Side-chain swaps in a nanobody against a Mesorhizobium DUF1127 protein

The target is a DUF1127 domain-containing protein from an unclassified Mesorhizobium, possibly just one domain of it.

Target sequence: MLAIVREEQPAAPLRHERNPVMFDNLVSRARASMAKRRHYNRLIAEIENLSSRDLADLRADRSEMLYQIHKQIYG

Starting nanobody, numbered sequentially along the chain: QVQLQESGGGLVQAGGSLRLSCAASGNISRFRLFGWYRQAPGKEREFVAGITRQGATFYADSVKGRFTISRDNAKNTVYLQMNSLKPEDTAVYYCAVIGLRGGSSGSSDAYWGQGTQVTVSS

A model of the two together, with the target as the first chain:
Amino acid sequence: MLAIVREEQPAAPLRHERNPVMFDNLVSRARASMAKRRHYNRLIAEIENLSSRDLADLRADRSEMLYQIHKQIYG
Amino acid sequence: QVQLQESGGGLVQAGGSLRLSCAASGNISRFRLFGWYRQAPGKEREFVAGITRQGATFYADSVKGRFTISRDNAKNTVYLQMNSLKPEDTAVYYCAVIGLRGGSSGSSDAYWGQGTQVTVSS
Repeated sequence: MLAIVREEQPAAPLRHERNPVMFDNLVSRARASMAKRRHYNRLIAEIENLSSRDLADLRADRSEMLYQIHKQIYG
Repeated sequence: QVQLQESGGGLVQAGGSLRLSCAASGNISRFRLFGWYRQAPGKEREFVAGITRQGATFYADSVKGRFTISRDNAKNTVYLQMNSLKPEDTAVYYCAVIGLRGGSSGSSDAYWGQGTQVTVSS
């Protein structure tokens, strides 16, 4: 008994034609992500520049401060 | 040459709210953090909340979700909004400016206010 295996060829999507609005949305999301990374980098730089004496005065743990910043931005 | 003045403390029932203010005067342009600390009777002073020049905020675990630190740069004032207060929040609250740089001493400095009493009754 020969089963006819029919390979369905889906209708080919329009090749590489993109809705300009969809491309603009992708670019906008990429810019927002980069701006978010830049903001995060500014925040952690403040904490990384604290001296051991500064941390002692704060009664603070650098790693905990960096964790809280990451959570504030990305959490 | 930094002076800090806390205000807004008082007596409040559990579940209530208070807003603390800390007004800074003098040369604070190079600070690294404005902070709130508290000291309960018989305990060491502990960190409560802080805010940096770029606006990063930090909270002790015991106050997360209940307290909010904010800042008015034009007035050199930081605020601590304290909601859902508990008797264990009873303490003297101190404002601090931490990590000043570029002064004549050449080292980091911490400046403290005189404190404001917060009492939370059950």

Every structure and every effect on binding here is a computational prediction, and none is measured.

We begin in the binder's CDR2, where Thr52 rests against the target's Glu46 and hydrogen-bonds to it. What would you expect T52N to do to the strength of binding, if anything?

Prediction: probably weaken it greatly. The variant finds no reliable position on the target. Asparagine reaches farther than threonine and may not fit here. We keep the starting design.

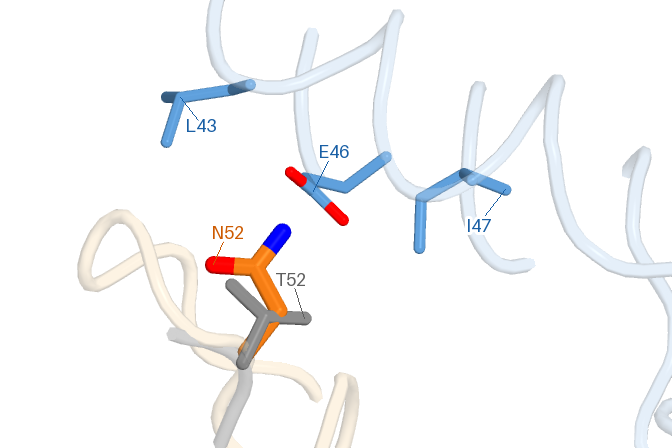
T52N near the target's Leu43, Glu46 and Ile47, with the old side chain gray, the new one orange and target residues blue. Throughout, dashed lines are the polar contacts of just the one model drawn; the discussion ignores those that don't recur across predictions.

Also in CDR2, Thr57 hydrogen-bonds through its backbone to the target's Gln72. Assuming the T57P variant were built, would it beat the running best?

Prediction: probably not; it would fall far short. Again the placement is uncertain. Proline has no backbone NH and restricts the chain's shape, either of which could disrupt the bond to Gln72.

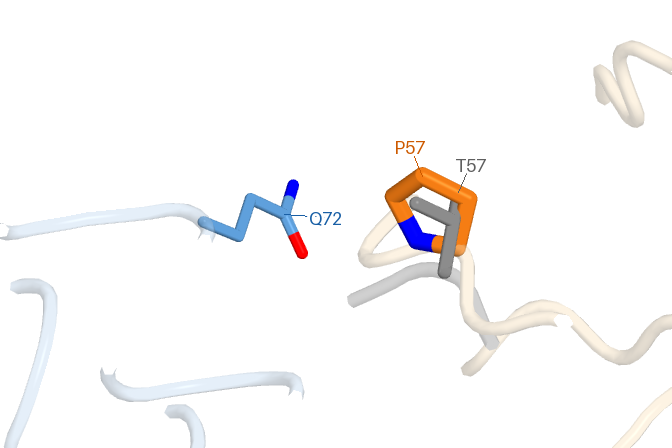
T57P laid onto the earlier pose, beside the target's Gln72.

Next door, the binder's Phe58 lies against the target's helical residues Ile47, Met65, Gln68 and Ile69. Weaker or stronger: the binder with F58G?

Prediction: weaker. No dependable complex emerges, probably because removing the ring leaves a largely hydrophobic patch uncovered.

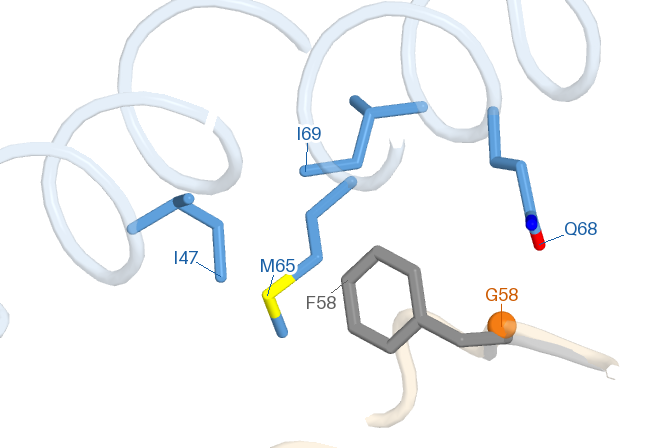
F58G laid onto the earlier pose, among the target's Ile47, Met65, Gln68 and Ile69.

In CDR3, Ser108 hydrogen-bonds to the target's Asp54. What is the net effect on binding of S108G?

Prediction: no net effect. Glycine makes no lasting contact, while the binder's Thr57 gains a hydrogen bond to the target's Gln72. The serine's bond appears dispensable, but a tie leaves the running best in place.

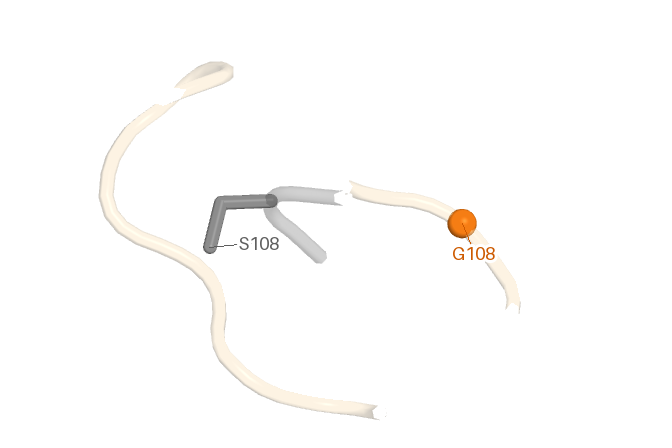
S108G, with the old binder laid onto the new pose.

Back to the binder's Thr52 and its hydrogen bond to the target's Glu46. Which direction does binding move with T52A?

Prediction: nowhere; it stays flat. Alanine only grazes Glu46, so the hydroxyl seems optional. That suggests asparagine's trouble was its size or shape. Threonine stays.

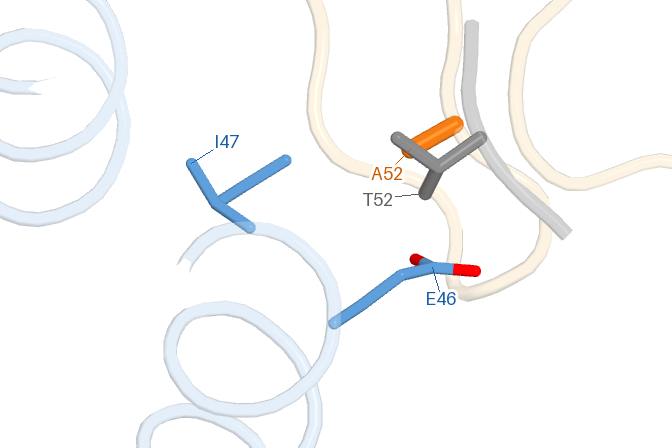
T52A beside the target's Glu46 and Ile47.

Ala110, in CDR3, only brushes the target's Asp57. What would you expect A110I to do to binding?

Prediction: probably strengthen it. Isoleucine also makes only light contact with Asp57. The binder's framework Arg45 no longer sits near the like-charged target Arg59, which may help, but the local contacts do not explain the gain. A110I joins the running best.

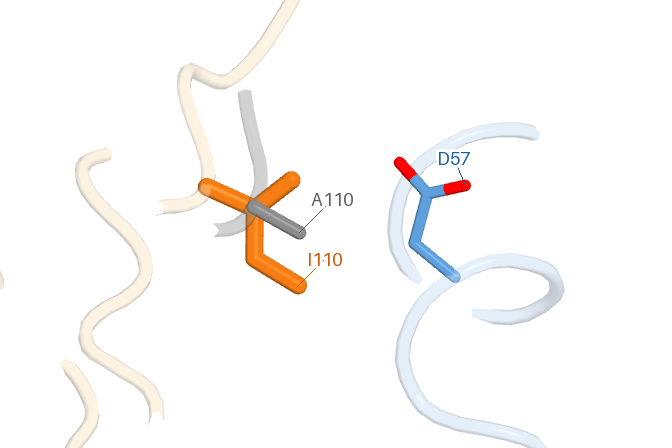
A110I beside the target's Asp57.

Ser107, in the same loop, has no consistent contact with the target. Would an S107A variant beat the running best?

Prediction: probably not; it would fall short. Alanine has no regular partner either, so the contacts offer no explanation. Perhaps the serine supports the loop's shape.

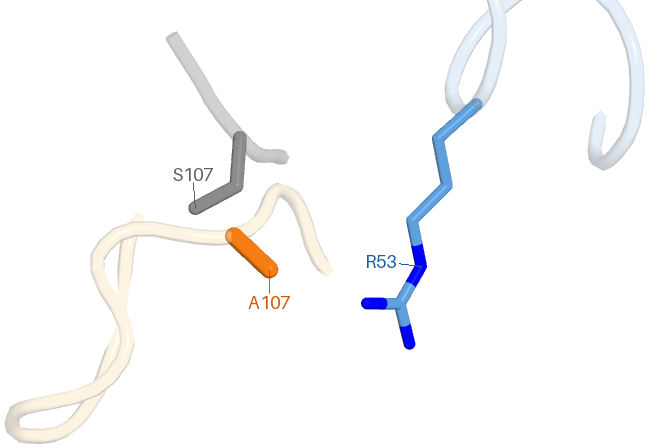
S107A near the target's Arg53.

The binder's Ser108 still hydrogen-bonds to the target's Asp54. Weaker or stronger: the binder with S108Q?

Prediction: weaker. Glutamine leans on Asp54 without the hydrogen bond. Since glycine gives up that bond harmlessly, an awkward fit of this particular side chain is the likelier cause.

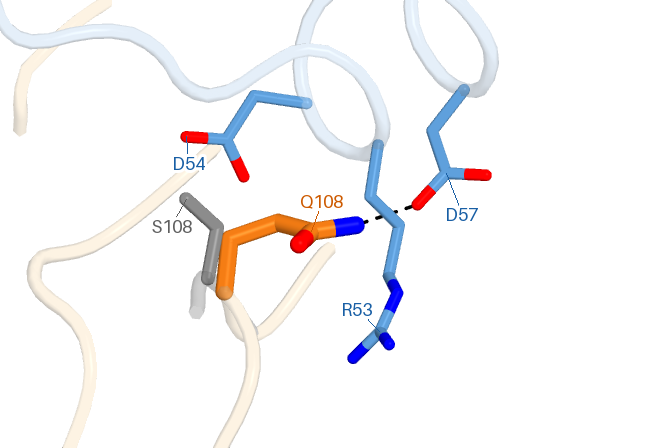
S108Q near the target's Arg53, Asp54 and Asp57.

This round changes both Ser108, bonded to the target's Asp54, and Ile110, at the edge of the target's Asp57. What is the net effect of S108H with I110R?

Prediction: a net loss in binding. His108 contacts the target's Arg53 and hydrogen-bonds to Asp54 and Asp57, and Arg110 forms a salt bridge with Asp57. Yet CDR2 loses its backbone bonds to the target's Gln68 and Gln72. The new CDR3 contacts may come at CDR2's expense, though this round cannot separate the two swaps.

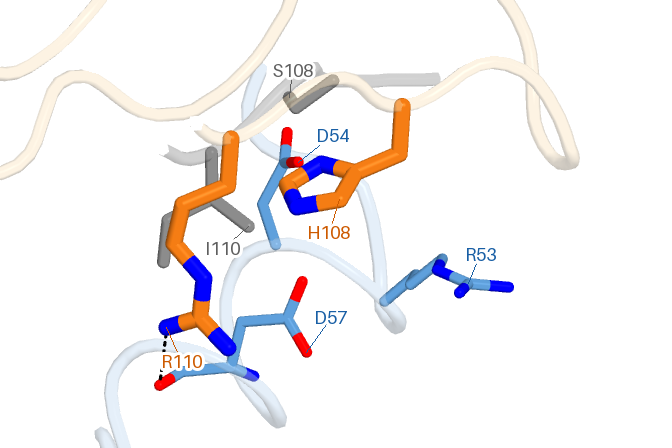
S108H and I110R near the target's Arg53, Asp54 and Asp57.

Return to the binder's Thr57, whose backbone bonds to the target's Gln72. Which direction does binding move with T57L?

Prediction: upward. Leucine keeps the backbone bond and lays its side chain against Gln72, and the binder's Gly55 gains a backbone bond to the same residue. Unlike proline, leucine seems to add contact while leaving the backbone free to pair. T57L is carried forward.

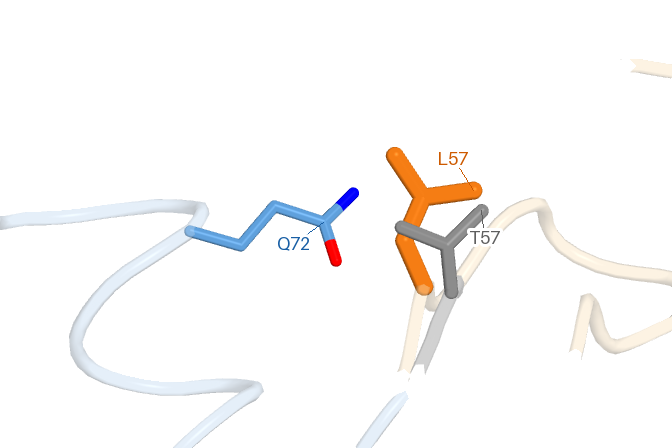
T57L beside the target's Gln72.

Leu33 in CDR1 now only skims the target's Leu58 and Met65, while Ile98 in CDR3 rests on that same Leu58. What would you expect L33Y with I98L to do?

Prediction: probably strengthen binding. Tyr33 settles against Leu58 and Met65, Leu98 contacts the target's Asp54 as well as Leu58, and the binder's Asp109 gains a salt bridge to the target's Arg53. Fuller coverage of the hydrophobic surface is a plausible reason, though neither swap can be credited alone. Both enter the running best.

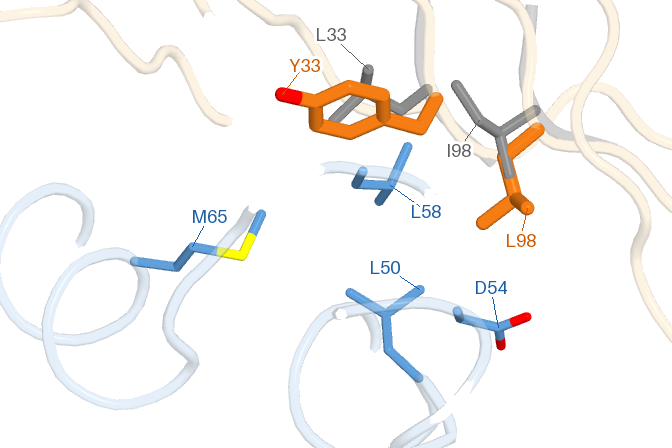
L33Y and I98L near the target's Leu50, Asp54, Leu58 and Met65.

Gly55 in CDR2 meets the target's Gln72 through a backbone hydrogen bond. Would a G55V variant beat the running best?

Prediction: probably not; they'd be even. Valine keeps the bond and adds no contact, suggesting that the backbone does the work here. Glycine stays.

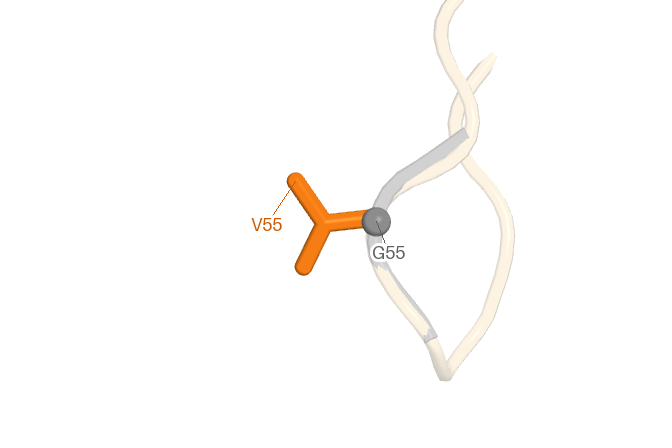
G55V, with no target residue close enough to be drawn.

The binder's Tyr33 covers the target's Leu58 and Met65, and Leu98 lies against the target's Asp54 and Leu58. Weaker or stronger: the binder with Y33D and L98R?

Prediction: much weaker. Asp33 makes no lasting contact. Arg98 still touches Leu58 and forms a salt bridge with Asp54, but the binder's Arg32 loses its own bridge to Asp54 and its bond to the target's Asn49 backbone. The pair probably trades hydrophobic cover for charges that suit the patch poorly.

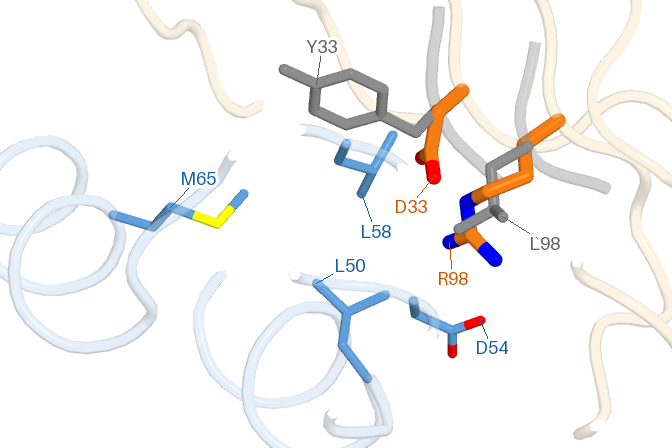
Y33D and L98R near the target's Leu50, Asp54, Leu58 and Met65.

The binder's Arg53, in CDR2, bonds through its backbone to the target's Glu46, and Ile110 now rests on the target's Asp57. What is the net effect of R53N with I110N?

Prediction: a net loss in binding. Asn53 keeps the backbone bond and Asn110 hydrogen-bonds to Asp57. However, the binder's Tyr33 leaves the target's Met65, and Asp109 loses its bridge to the target's Arg53. Those losses may outweigh the new bond, and either swap could be responsible.

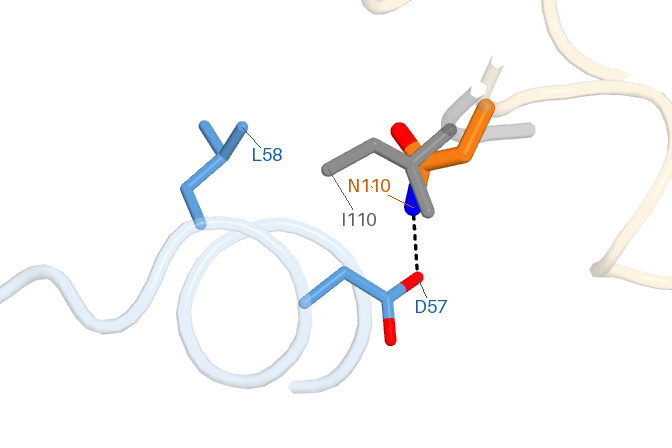
I110N, one of this round's swaps, near the target's Asp57 and Leu58.

Ala56 in CDR2 nestles against the target's Leu43 and Ile69. Which direction does binding move with A56I?

Prediction: sharply downward. Isoleucine touches the same partners, but the binder's Gly55 and Tyr59 lose their backbone bonds to the target's Gln72 and Gln68, and Leu57's side chain lifts off Gln72. The extra bulk probably wedges CDR2 away from the helix.

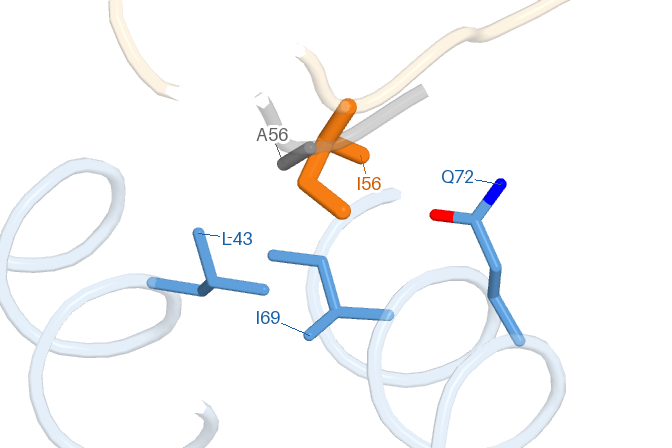
A56I among the target's Leu43, Ile69 and Gln72.

In the running best, Ser108 now only brushes the target's Arg53 and Asp54. What would you expect S108H alone to do?

Prediction: probably nothing. Histidine hydrogen-bonds to the target's Arg53, but the binder's Asp109 loses its bridge to that residue and sits near the like-charged Asp54. Gains and losses may cancel, and serine stays. This hints that I110R drove the earlier paired loss, though the binder has changed since.

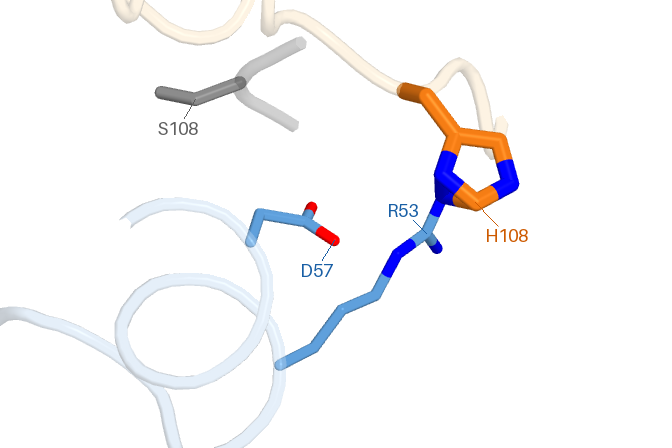
S108H, with the old binder laid onto the new pose, near the target's Arg53 and Asp57.

Tyr59 in CDR2 makes a backbone hydrogen bond to the target's Gln68. Would a Y59D variant beat the running best?

Prediction: probably not; they'd be even. Aspartate keeps the bond, so the ring seems to contribute little. The running best is unchanged.

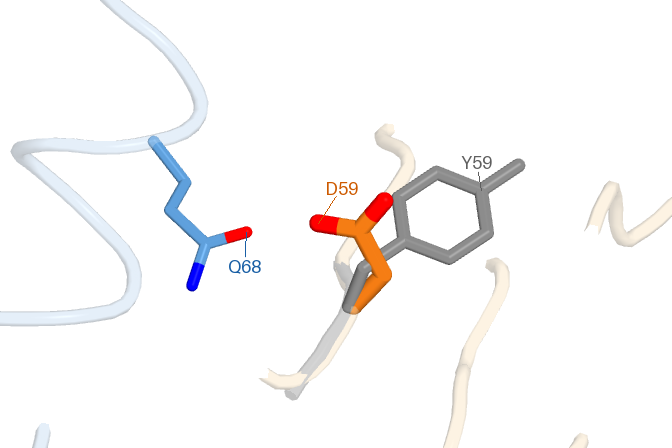
Y59D beside the target's Gln68.

Gly102 in CDR3 has no regular contact with the target. Weaker or stronger: the binder with G102R?

Prediction: neither. Arginine finds no stable partner. The binder's Ser107 and Ser108 gain hydrogen bonds to the target's Ser51 and Asp54 while Asp109 loses its salt bridge, perhaps an even exchange. Glycine stays.

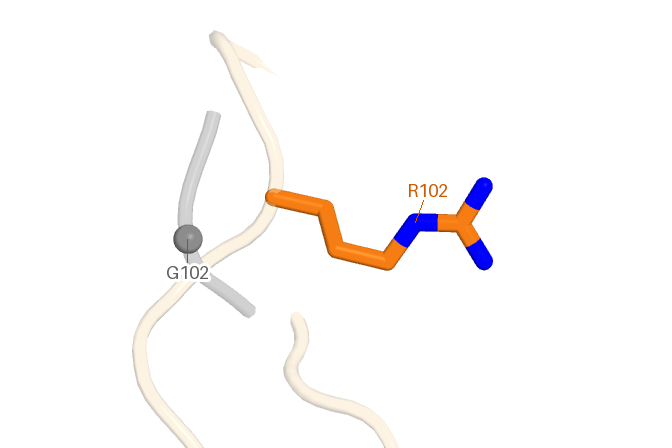
G102R, with the old binder laid onto the new pose.

Consider again the binder's Phe58, against the target's Ile47, Met65, Gln68 and Ile69. What is the net effect of F58Y?

Prediction: no net effect. Tyrosine keeps Met65 and Gln68, trades the two isoleucines for the target's Ala60 and Glu64, and hydrogen-bonds to the target's Asp61 backbone. Either ring apparently supplies the cover that glycine cannot. Phenylalanine stays.

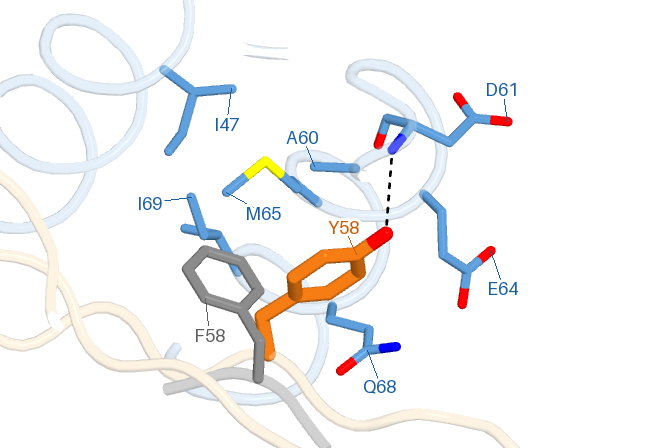
F58Y among the target's Ile47, Ala60, Asp61, Glu64, Met65, Gln68 and Ile69.

The overall best carries L33Y, T57L, I98L and A110I. It is predicted to bind far better than the start, with a confidently modelled interface.

Final sequence: QVQLQESGGGLVQAGGSLRLSCAASGNISRFRYFGWYRQAPGKEREFVAGITRQGALFYADSVKGRFTISRDNAKNTVYLQMNSLKPEDTAVYYCAVLGLRGGSSGSSDIYWGQGTQVTVSS

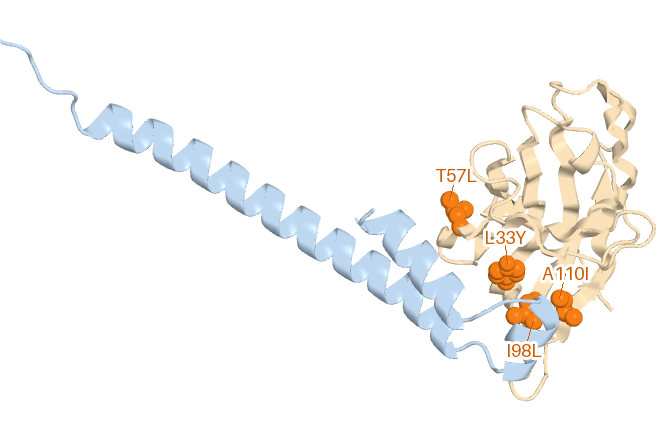
The whole final complex, with the target pale blue, the binder pale orange and the changed side chains as orange spheres.

So what does this target want? The predictions favor a close-fitting CDR2 whose backbone bonds to the target's Glu46, Gln68 and Gln72. That means threonine or alanine at binder position 52, a small alanine at 56, leucine at 57 and an aromatic ring at 58 over the target's Met65. Positions 55 and 59 seem to work through their backbones and tolerate the swaps tried.

They also favor hydrophobic cover for the target's Leu58, from the binder's Tyr33 and Leu98 together with framework Tyr37, plus isoleucine at 110 beside the target's Asp57. Around these, the modelled salt bridges join binder Arg32 to target Asp54 and binder Asp109 to target Arg53.

The predictions argue against asparagine at binder position 52, bulk at 56, proline at 57, glycine at 58, alanine at 107, glutamine at 108 and the charged pair at 33 and 98. A new hydrogen bond or salt bridge is not enough to improve modelled binding when established contacts give way elsewhere.